# Fitting a minibinder to an SH3 domain-containing protein

How can a small helical protein cover a surface that is both oily and charged? The target, an SH3 domain-containing protein, presents aromatic rings interspersed with acidic side chains. Burying the rings is generally favorable, but the acids need water or a polar partner.

Target sequence, possibly one domain of the protein: MEAKQYLVIQEHTSEFPTPISFAKGAPLVVGETYEGPEGWDNWLFCDTPGQISGWVPAQIIEIIDGNTARALEDYTARELNVQEGDLLLGMKTLNGWVWCENSTTSESGWVPLANLSEASR

Starting binder, 84 residues: HLSEEEREEAWKRYRLRVFERFKDDPKRLRRAMHIIYYARWVAGPEYFTRELFEEFFRLVEENPRLTPEEVMAFARRMKAKLAQ

The two are predicted to dock like this:
């Protein structure tokens, strides 16, 4: 996906200061798929040693046997704190979230697509 | 004392109840769902009873800023009680 400029139309603040993170090839334990009426598809509840369990896009893990899996790529669930009116560069969209960079601070993280509007150039 | 089928049906109802309670506040909904999935993960499906769900539901309702770390600590204490 080519990078897109987004305007933040609703603030977002991370509530999980220790997001699940791992490198490509990392072993994971897979729990349940998210099932909720709001239709969050393709999220798996995963556990890694020494971290708080979290939601991982199903597209980036490979089930090996039973509940064991392996990471297909580097991943972090880190979210970016944003305020209305912020302009962000969105690099990647996955399951309704956009991996964004704040050009002013150089900070990066996931932001819900619903909190963003594609900005004019 | 519930069959596997009955447990899964109850689990669906618990998730629906959380959704109906918090659907107008996406941040609280997301946190509440994370908390009950985490609590069930720690306790195990066969020990995530109606009583335990009601305790977590009340905790979430009364504590809008309840952290995952606090939920983990509570779930671990409850699991230890169940093992006795």
């Amino acid at each position: 996906m080519e990078a897109k400029q987004y305007l933040v139309i609703q603030e977002h603040t991370s509530e999980f200061p220790t997001p699940i993170s791992f490198a490509k090839g990392a072993p994971l334990v897979v729990g349940e798929t998210y099932e909720g009426p709001e239709g969050w598809d393709n999220w798996l509840f995963c556990d890694t040693p020494g971290q708080i369990s979290g939601w991982v896009p199903a597209q980036i893990i490979e089930i090996i046997d039973g509940n064991t899996a392996r990471a297909l790529e580097d991943y972090t669930a880190r979210e970016l704190n944003v305020q209305e009116g912020d302009l962000l560069l969105g690099m990647k969209t996955l399951n309704g979230w956009v991996w964004c960079e704040n050009s002013t601070t150089s900070e990066s993280g996931w932001v819900p697509l619903a909190n963003l509007s594609e900005a004019s150039r | 004392h519930l069959s596997e089928e009955e447990r899964e049906e109850a689990w669906k109802r618990y998730r629906l109840r959380v959704f109906e309670r918090f659907k107008d506040d996406p941040k609280r909904l997301r946190r509440a769902m994370h908390i009950i999935y985490y609590a069930r993960w720690v306790a195990g499906p066969e020990y995530f009873t109606r009583e335990l769900f009601e305790e977590f539901f009340r905790l979430v309702e009364e504590n809008p800023r309840l952290t995952p770390e606090e939920v983990m600590a509570f779930a671990r204490r409850m699991k230890a009680k169940l093992a006795q």

All structures and outcomes here are computed predictions, and no binding has been measured. Each mutant carries one binder substitution and is compared with the parent, the best design so far.

## 1. Binder position 37

What is the predicted binding consequence of asparagine in place of Tyr37? Decline, and a large one.

The parent's tyrosine, on helix 2, lies against target Glu32, Tyr34 and Trp55 and hydrogen-bonds to the Glu35 backbone. The mutant cannot be placed reliably on the target. Asparagine is probably too small to do both jobs.

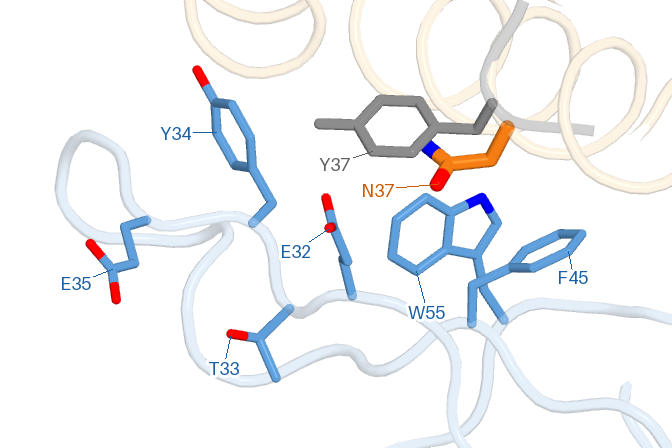
Asparagine (orange) in place of Tyr37 (gray), with target residues in blue, including Glu32, Tyr34, Glu35 and Trp55. In every panel, a dashed line is a polar contact in that particular model; some don't hold up in repeat predictions, and the text doesn't count them.

## 2. Binder position 38

With leucine in place of Tyr38, is the binder predicted to become less sticky? No, stickier, and this mutant becomes the parent.

On helix 2, tyrosine touches target Phe45 and Ser53, whereas leucine meets Phe45 and Ile52. Binder Trp41 also gains a hydrogen bond to target Ser53. A compact hydrocarbon plausibly suits the two nonpolar neighbors better.

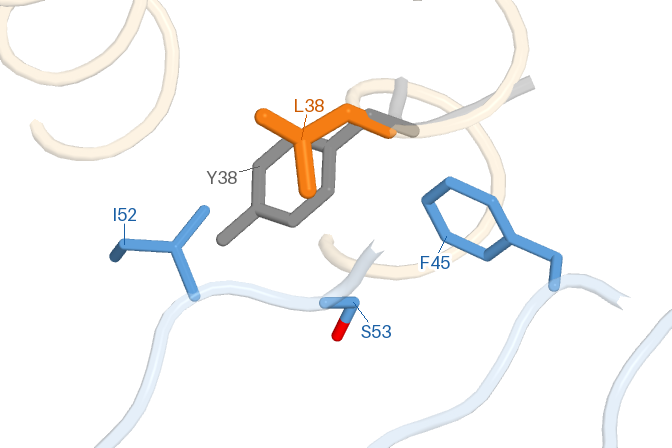
Leucine in place of Tyr38, with target Phe45, Ile52 and Ser53.

## 3. Binder position 38

Would isoleucine in place of Leu38 help or hurt the modelled interaction? Hurt, so leucine stays.

Isoleucine keeps target Phe45 but loses Ile52, although binder Trp41 gains a hydrogen bond to target Asp47. Leucine and isoleucine are isomers, which suggests that the position of the branch matters.

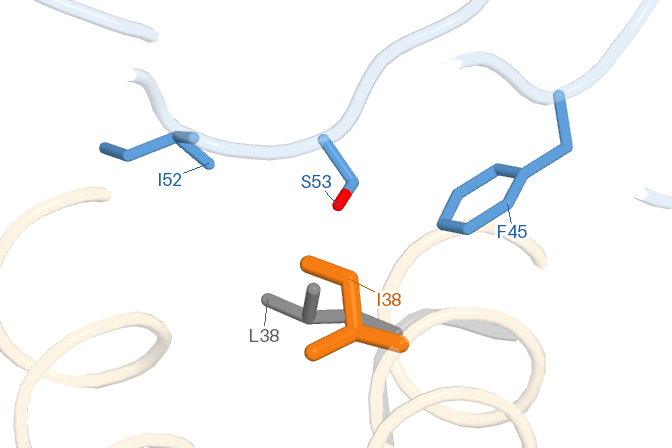
Isoleucine in place of Leu38, with target Phe45, Ile52 and Ser53.

## 4. Binder position 34

Does asparagine in place of His34 push predicted affinity up or down? Sharply down.

In the parent, this helix 2 histidine nestles against target Phe16, Phe45 and Trp55. The mutant has no dependable bound structure. Asparagine can form hydrogen bonds, but this aromatic cluster may call for a ring.

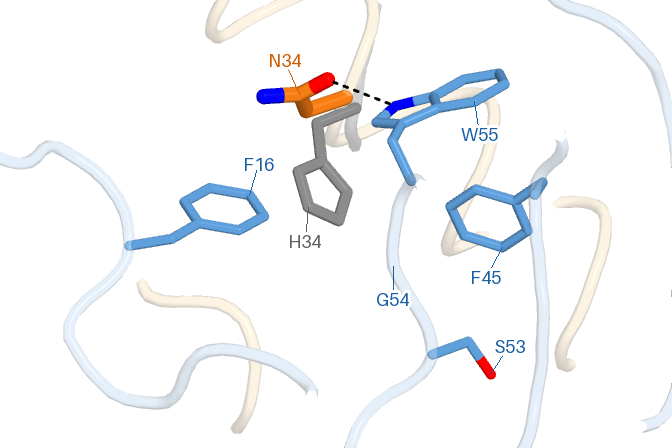
Asparagine in place of His34, with target Phe16, Phe45 and Trp55.

## 5. Binder position 40

Would a mutant with leucine in place of Arg40 improve on the parent? No, a major setback is predicted.

The arginine, on helix 2, forms a salt bridge with target Glu32. With leucine, the binder's placement becomes uncertain, perhaps because a hydrocarbon offers that acid no charged partner.

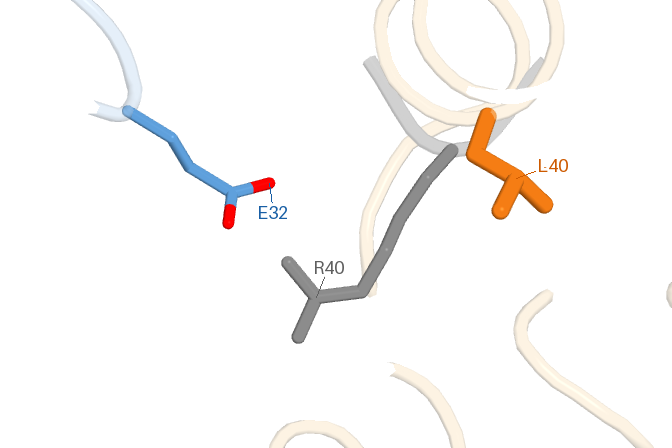
Leucine in place of Arg40, overlaid on the parent's pose, with target Glu32.

## 6. Binder position 40

What verdict describes the expected effect on binding of methionine in place of Arg40? Decline, a steep one.

Methionine is longer and more flexible than leucine, yet it too yields no trustworthy complex. Neither can reproduce the salt bridge to target Glu32, so arginine's charge is the likely requirement.

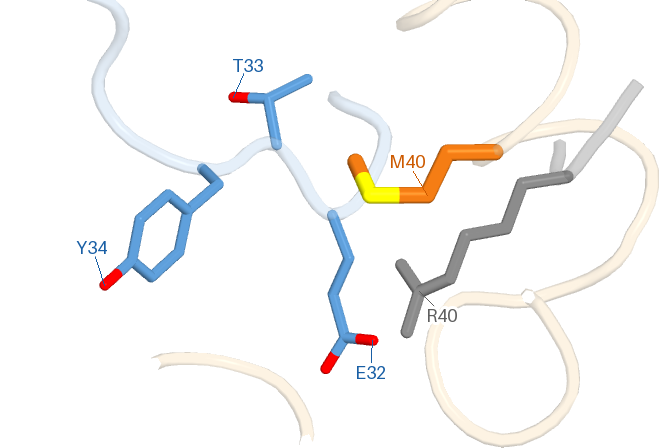
Methionine in place of Arg40, with target Glu32, Thr33 and Tyr34.

## 7. Binder position 30

Does tryptophan in place of Arg30 make the modelled binder less sticky? Yes, less sticky.

From helix 2, arginine rests against target Trp40 and Trp97 and pairs with Glu79. The new ring touches target Trp40, Trp43 and Trp55. These aromatic contacts apparently do not repay the loss of Trp97 and the salt bridge.

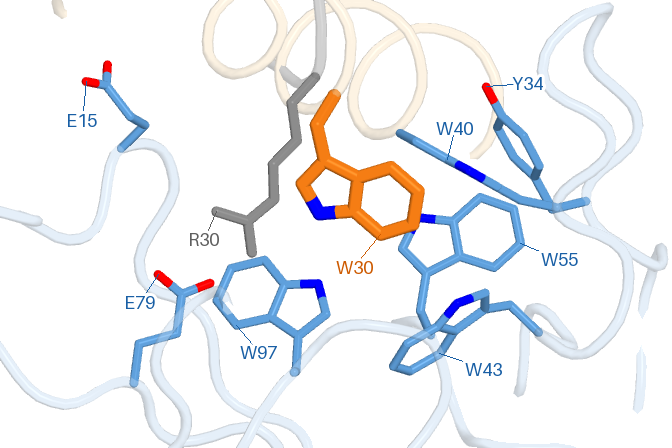
Tryptophan in place of Arg30, with target Trp40, Trp43, Trp55, Glu79 and Trp97.

## 8. Binder position 41

Is aspartate in place of Trp41 expected to help or hurt the interaction? Hurt.

This helix 2 tryptophan covers target Val29, Gly31, Phe45 and Asp47 and hydrogen-bonds to Ser53. Aspartate retains only the Phe45 packing and brings a negative charge near Asp47. Binder Trp11 also loses its packing against target Glu32. Reduced coverage and repulsion probably both contribute.

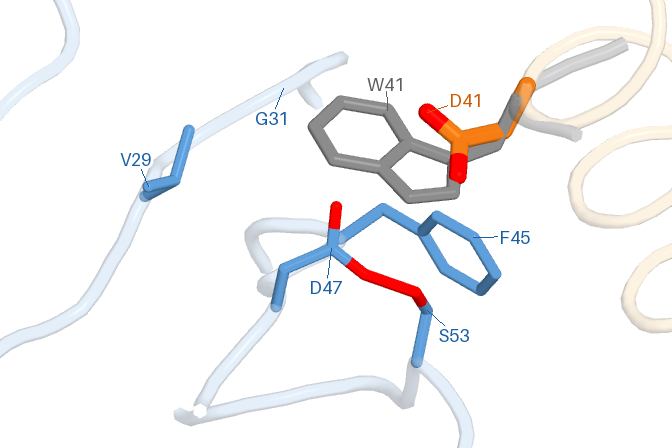
Aspartate in place of Trp41, with target Val29, Gly31, Phe45, Asp47 and Ser53.

## 9. Binder position 30

Which way does isoleucine in place of Arg30 move computed affinity? Down, by a wide margin.

No convincing bound arrangement emerges. Short, branched and neutral, isoleucine presumably cannot match arginine's reach across target Trp40 and Trp97, and it has no charge to offer Glu79.

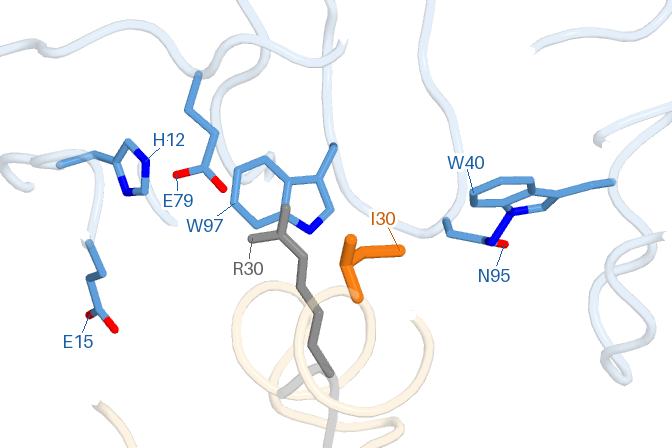
Isoleucine in place of Arg30, with target Trp40, Glu79 and Trp97.

## 10. Binder position 38

Would trading the parent for a mutant with lysine in place of Leu38 improve predicted binding? No, it is a severe setback.

The parent's leucine sits against target Phe45 and Ile52, while the mutant's docking is unresolved. Putting a charge among those oily side chains is likely to be costly.

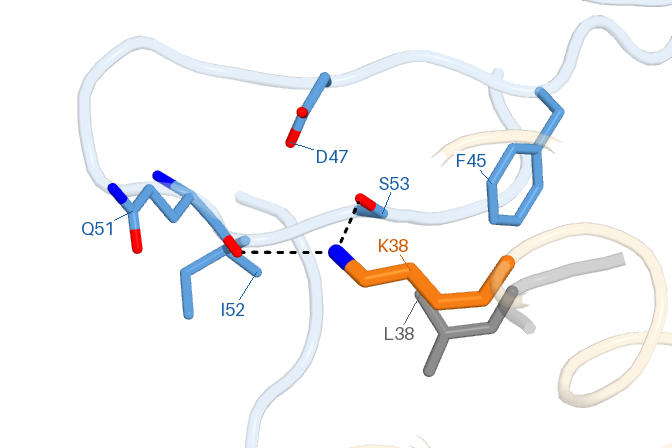
Lysine in place of Leu38, with target Phe45, Asp47 and Ile52.

## 11. Binder position 72

What does valine in place of Met72 mean for predicted binding? Improvement, and this mutant becomes the parent.

Methionine, on helix 4, leans on target Ile52, which the smaller valine only grazes. The contacts do not explain the gain.

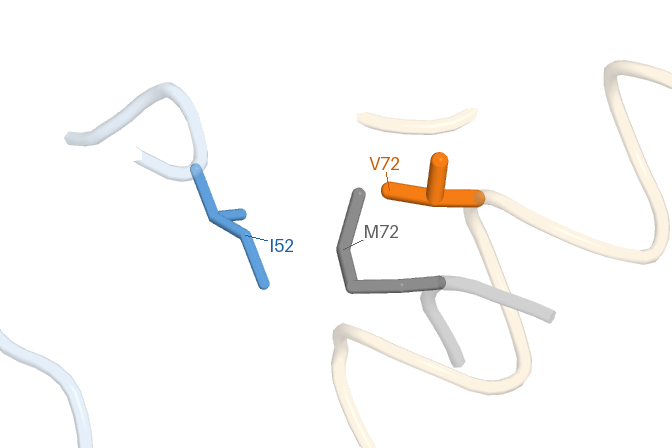
Valine in place of Met72, with target Ile52 and the previous binder overlaid on the new pose.

## 12. Binder position 38

With phenylalanine in place of Leu38, is the binder expected to be less sticky? Yes, much less.

The ring keeps leucine's target partners, Phe45 and Ile52, and adds Ser53, but binder Tyr37 loses contact with target Phe45. Since tyrosine also trails leucine here, an aromatic ring may be too bulky for this spot.

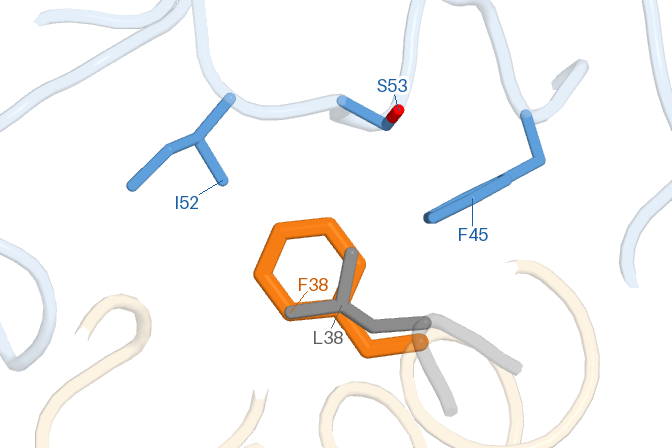
Phenylalanine in place of Leu38, with target Phe45, Ile52 and Ser53.

## 13. Binder position 27

Would arginine in place of Lys27 help or hurt the predicted interaction? Neither, really, so lysine stays.

Lysine, on helix 2, just brushes target Thr13 and Glu15. Arginine lies against Glu15 and forms a salt bridge with it, while binder Arg31 gains contact with target Phe16. The added contacts bring no evident benefit, possibly because water competes for the charges.

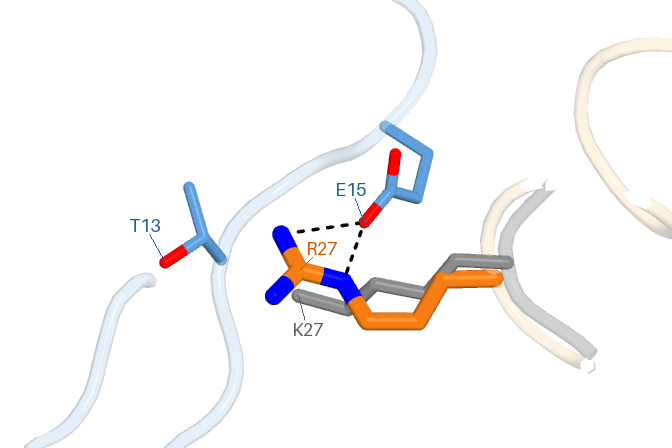
Arginine in place of Lys27, with target Thr13 and Glu15.

## 14. Binder position 37

Does glutamine in place of Tyr37 send modelled affinity up or down? Far down.

The parent's tyrosine contacts target Glu32, Tyr34, Phe45 and Trp55 and hydrogen-bonds to the Glu35 backbone. Glutamine, like asparagine, leaves the binding geometry in doubt. A longer amide still seems unable to replace the ring's broad face.

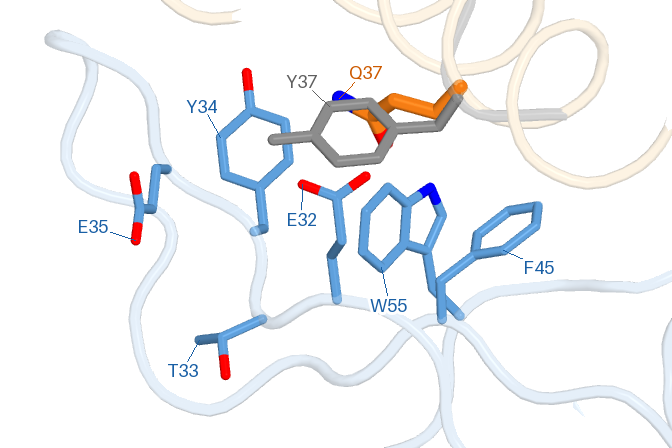
Glutamine in place of Tyr37, overlaid on the parent's pose, with target Glu32, Tyr34, Glu35, Phe45 and Trp55.

## 15. Binder position 34

Would a mutant with tyrosine in place of His34 improve on the parent? Yes, a large improvement is predicted, and it becomes the parent.

Histidine here touches target Phe16 and Trp55, hydrogen-bonding to the latter. Tyrosine meets target Phe16 and Phe45 and hydrogen-bonds to the Ser53 backbone, while binder Lys27 gains a hydrogen bond to target Thr13. The larger ring may fill the space better. However, histidine has those same three partners in the starting design, so contacts alone do not explain the gain.

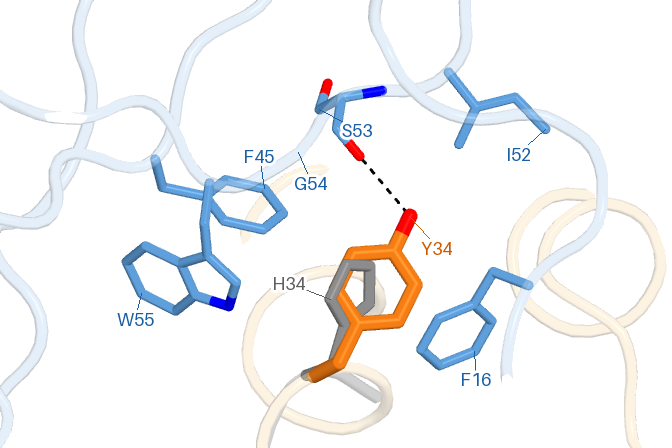
Tyrosine in place of His34, with target Phe16, Phe45, Ser53 and Trp55.

## 16. Binder position 30

What verdict sums up the computed binding effect of alanine in place of Arg30? Decline.

Alanine still touches target Trp40 but gives up Trp97 and the Glu79 salt bridge. Hydrogen bonds also disappear from binder Lys27 to target Thr13 and from binder Arg31 to the target's Glu15 backbone. Arginine may therefore help seat this part of the helix.

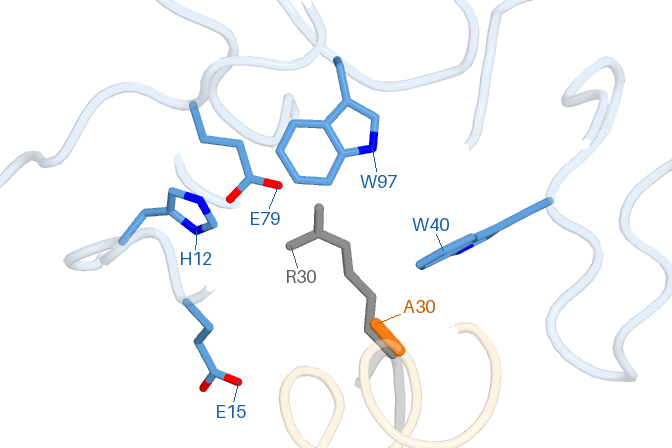
Alanine in place of Arg30, with target Trp40, Glu79 and Trp97.

## 17. Binder position 19

Does tyrosine in place of Phe19 leave the binder less sticky in the prediction? No, about equally sticky, and phenylalanine stays.

Either ring reaches from helix 1 to target Pro37, and the added hydroxyl finds no hydrogen-bond partner on the target. Binder Lys27 loses its hydrogen bond to target Thr13 at little apparent cost.

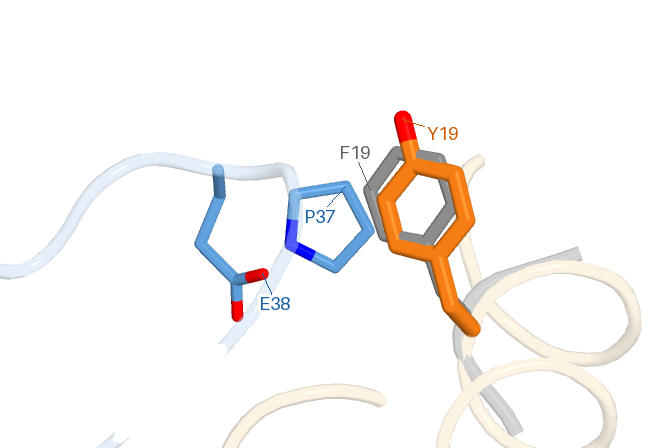
Tyrosine in place of Phe19, with target Pro37 and Glu38.

## 18. Binder position 30

Would phenylalanine in place of Arg30 help or hurt the computed interaction? Hurt, and badly, so arginine stays.

Phenylalanine contacts target Phe16, Trp40 and Trp55 but forfeits Trp97 and Glu79. Binder Lys27 and Arg31 lose the same hydrogen bonds as with alanine. Nonpolar bulk again seems a poor substitute for a long, positive side chain.

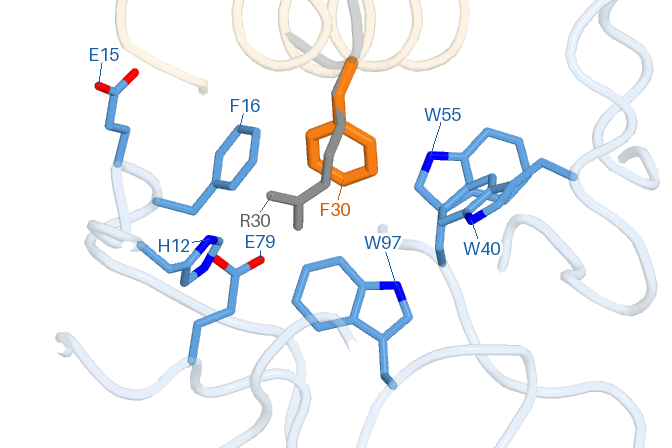
Phenylalanine in place of Arg30, with target Phe16, Trp40, Trp55, Glu79 and Trp97.

## The best design and what the predictions favor

The best design is mutant 15, which combines tyrosine in place of His34, leucine in place of Tyr38 and valine in place of Met72. It is predicted to bind far better than the start, with a confidently modelled interface.

Final sequence: HLSEEEREEAWKRYRLRVFERFKDDPKRLRRAMYIIYLARWVAGPEYFTRELFEEFFRLVEENPRLTPEEVVAFARRMKAKLAQ

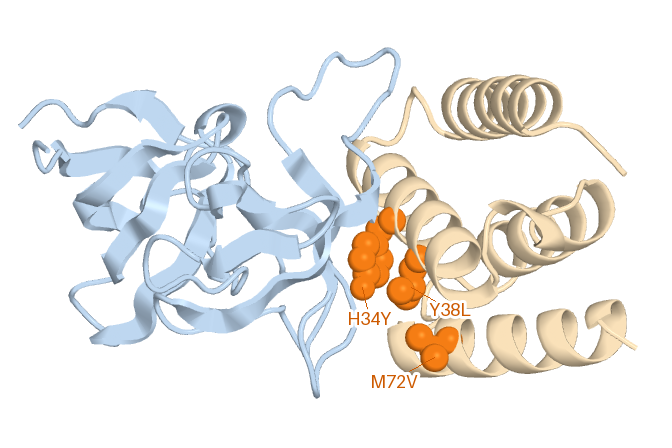
The final complex, with the target pale blue, the binder pale orange and side chains that differ from the start as orange spheres.

Binder helix 2 carries most of the interface. The predictions favor aromatic side chains at three of its positions: Tyr34 against target Phe16 and Phe45, Tyr37 against target Tyr34 and Trp55, and Trp41 over target Val29 and Phe45. Each also makes a hydrogen bond. At binder position 38 they favor leucine, which reaches target Phe45 and Ile52 without the bulk of a ring.

They also favor two binder arginines: Arg40 paired with target Glu32, and Arg30 paired with target Glu79 beside Trp40 and Trp97. Elsewhere on the binder, position 27 accepts lysine or arginine, position 19 accepts phenylalanine or tyrosine, and position 72 does better with valine than methionine.

The predictions argue against neutral replacements for Arg30 or Arg40, amides at binder positions 34 and 37, aspartate at 41, and isoleucine, lysine or an aromatic ring at 38.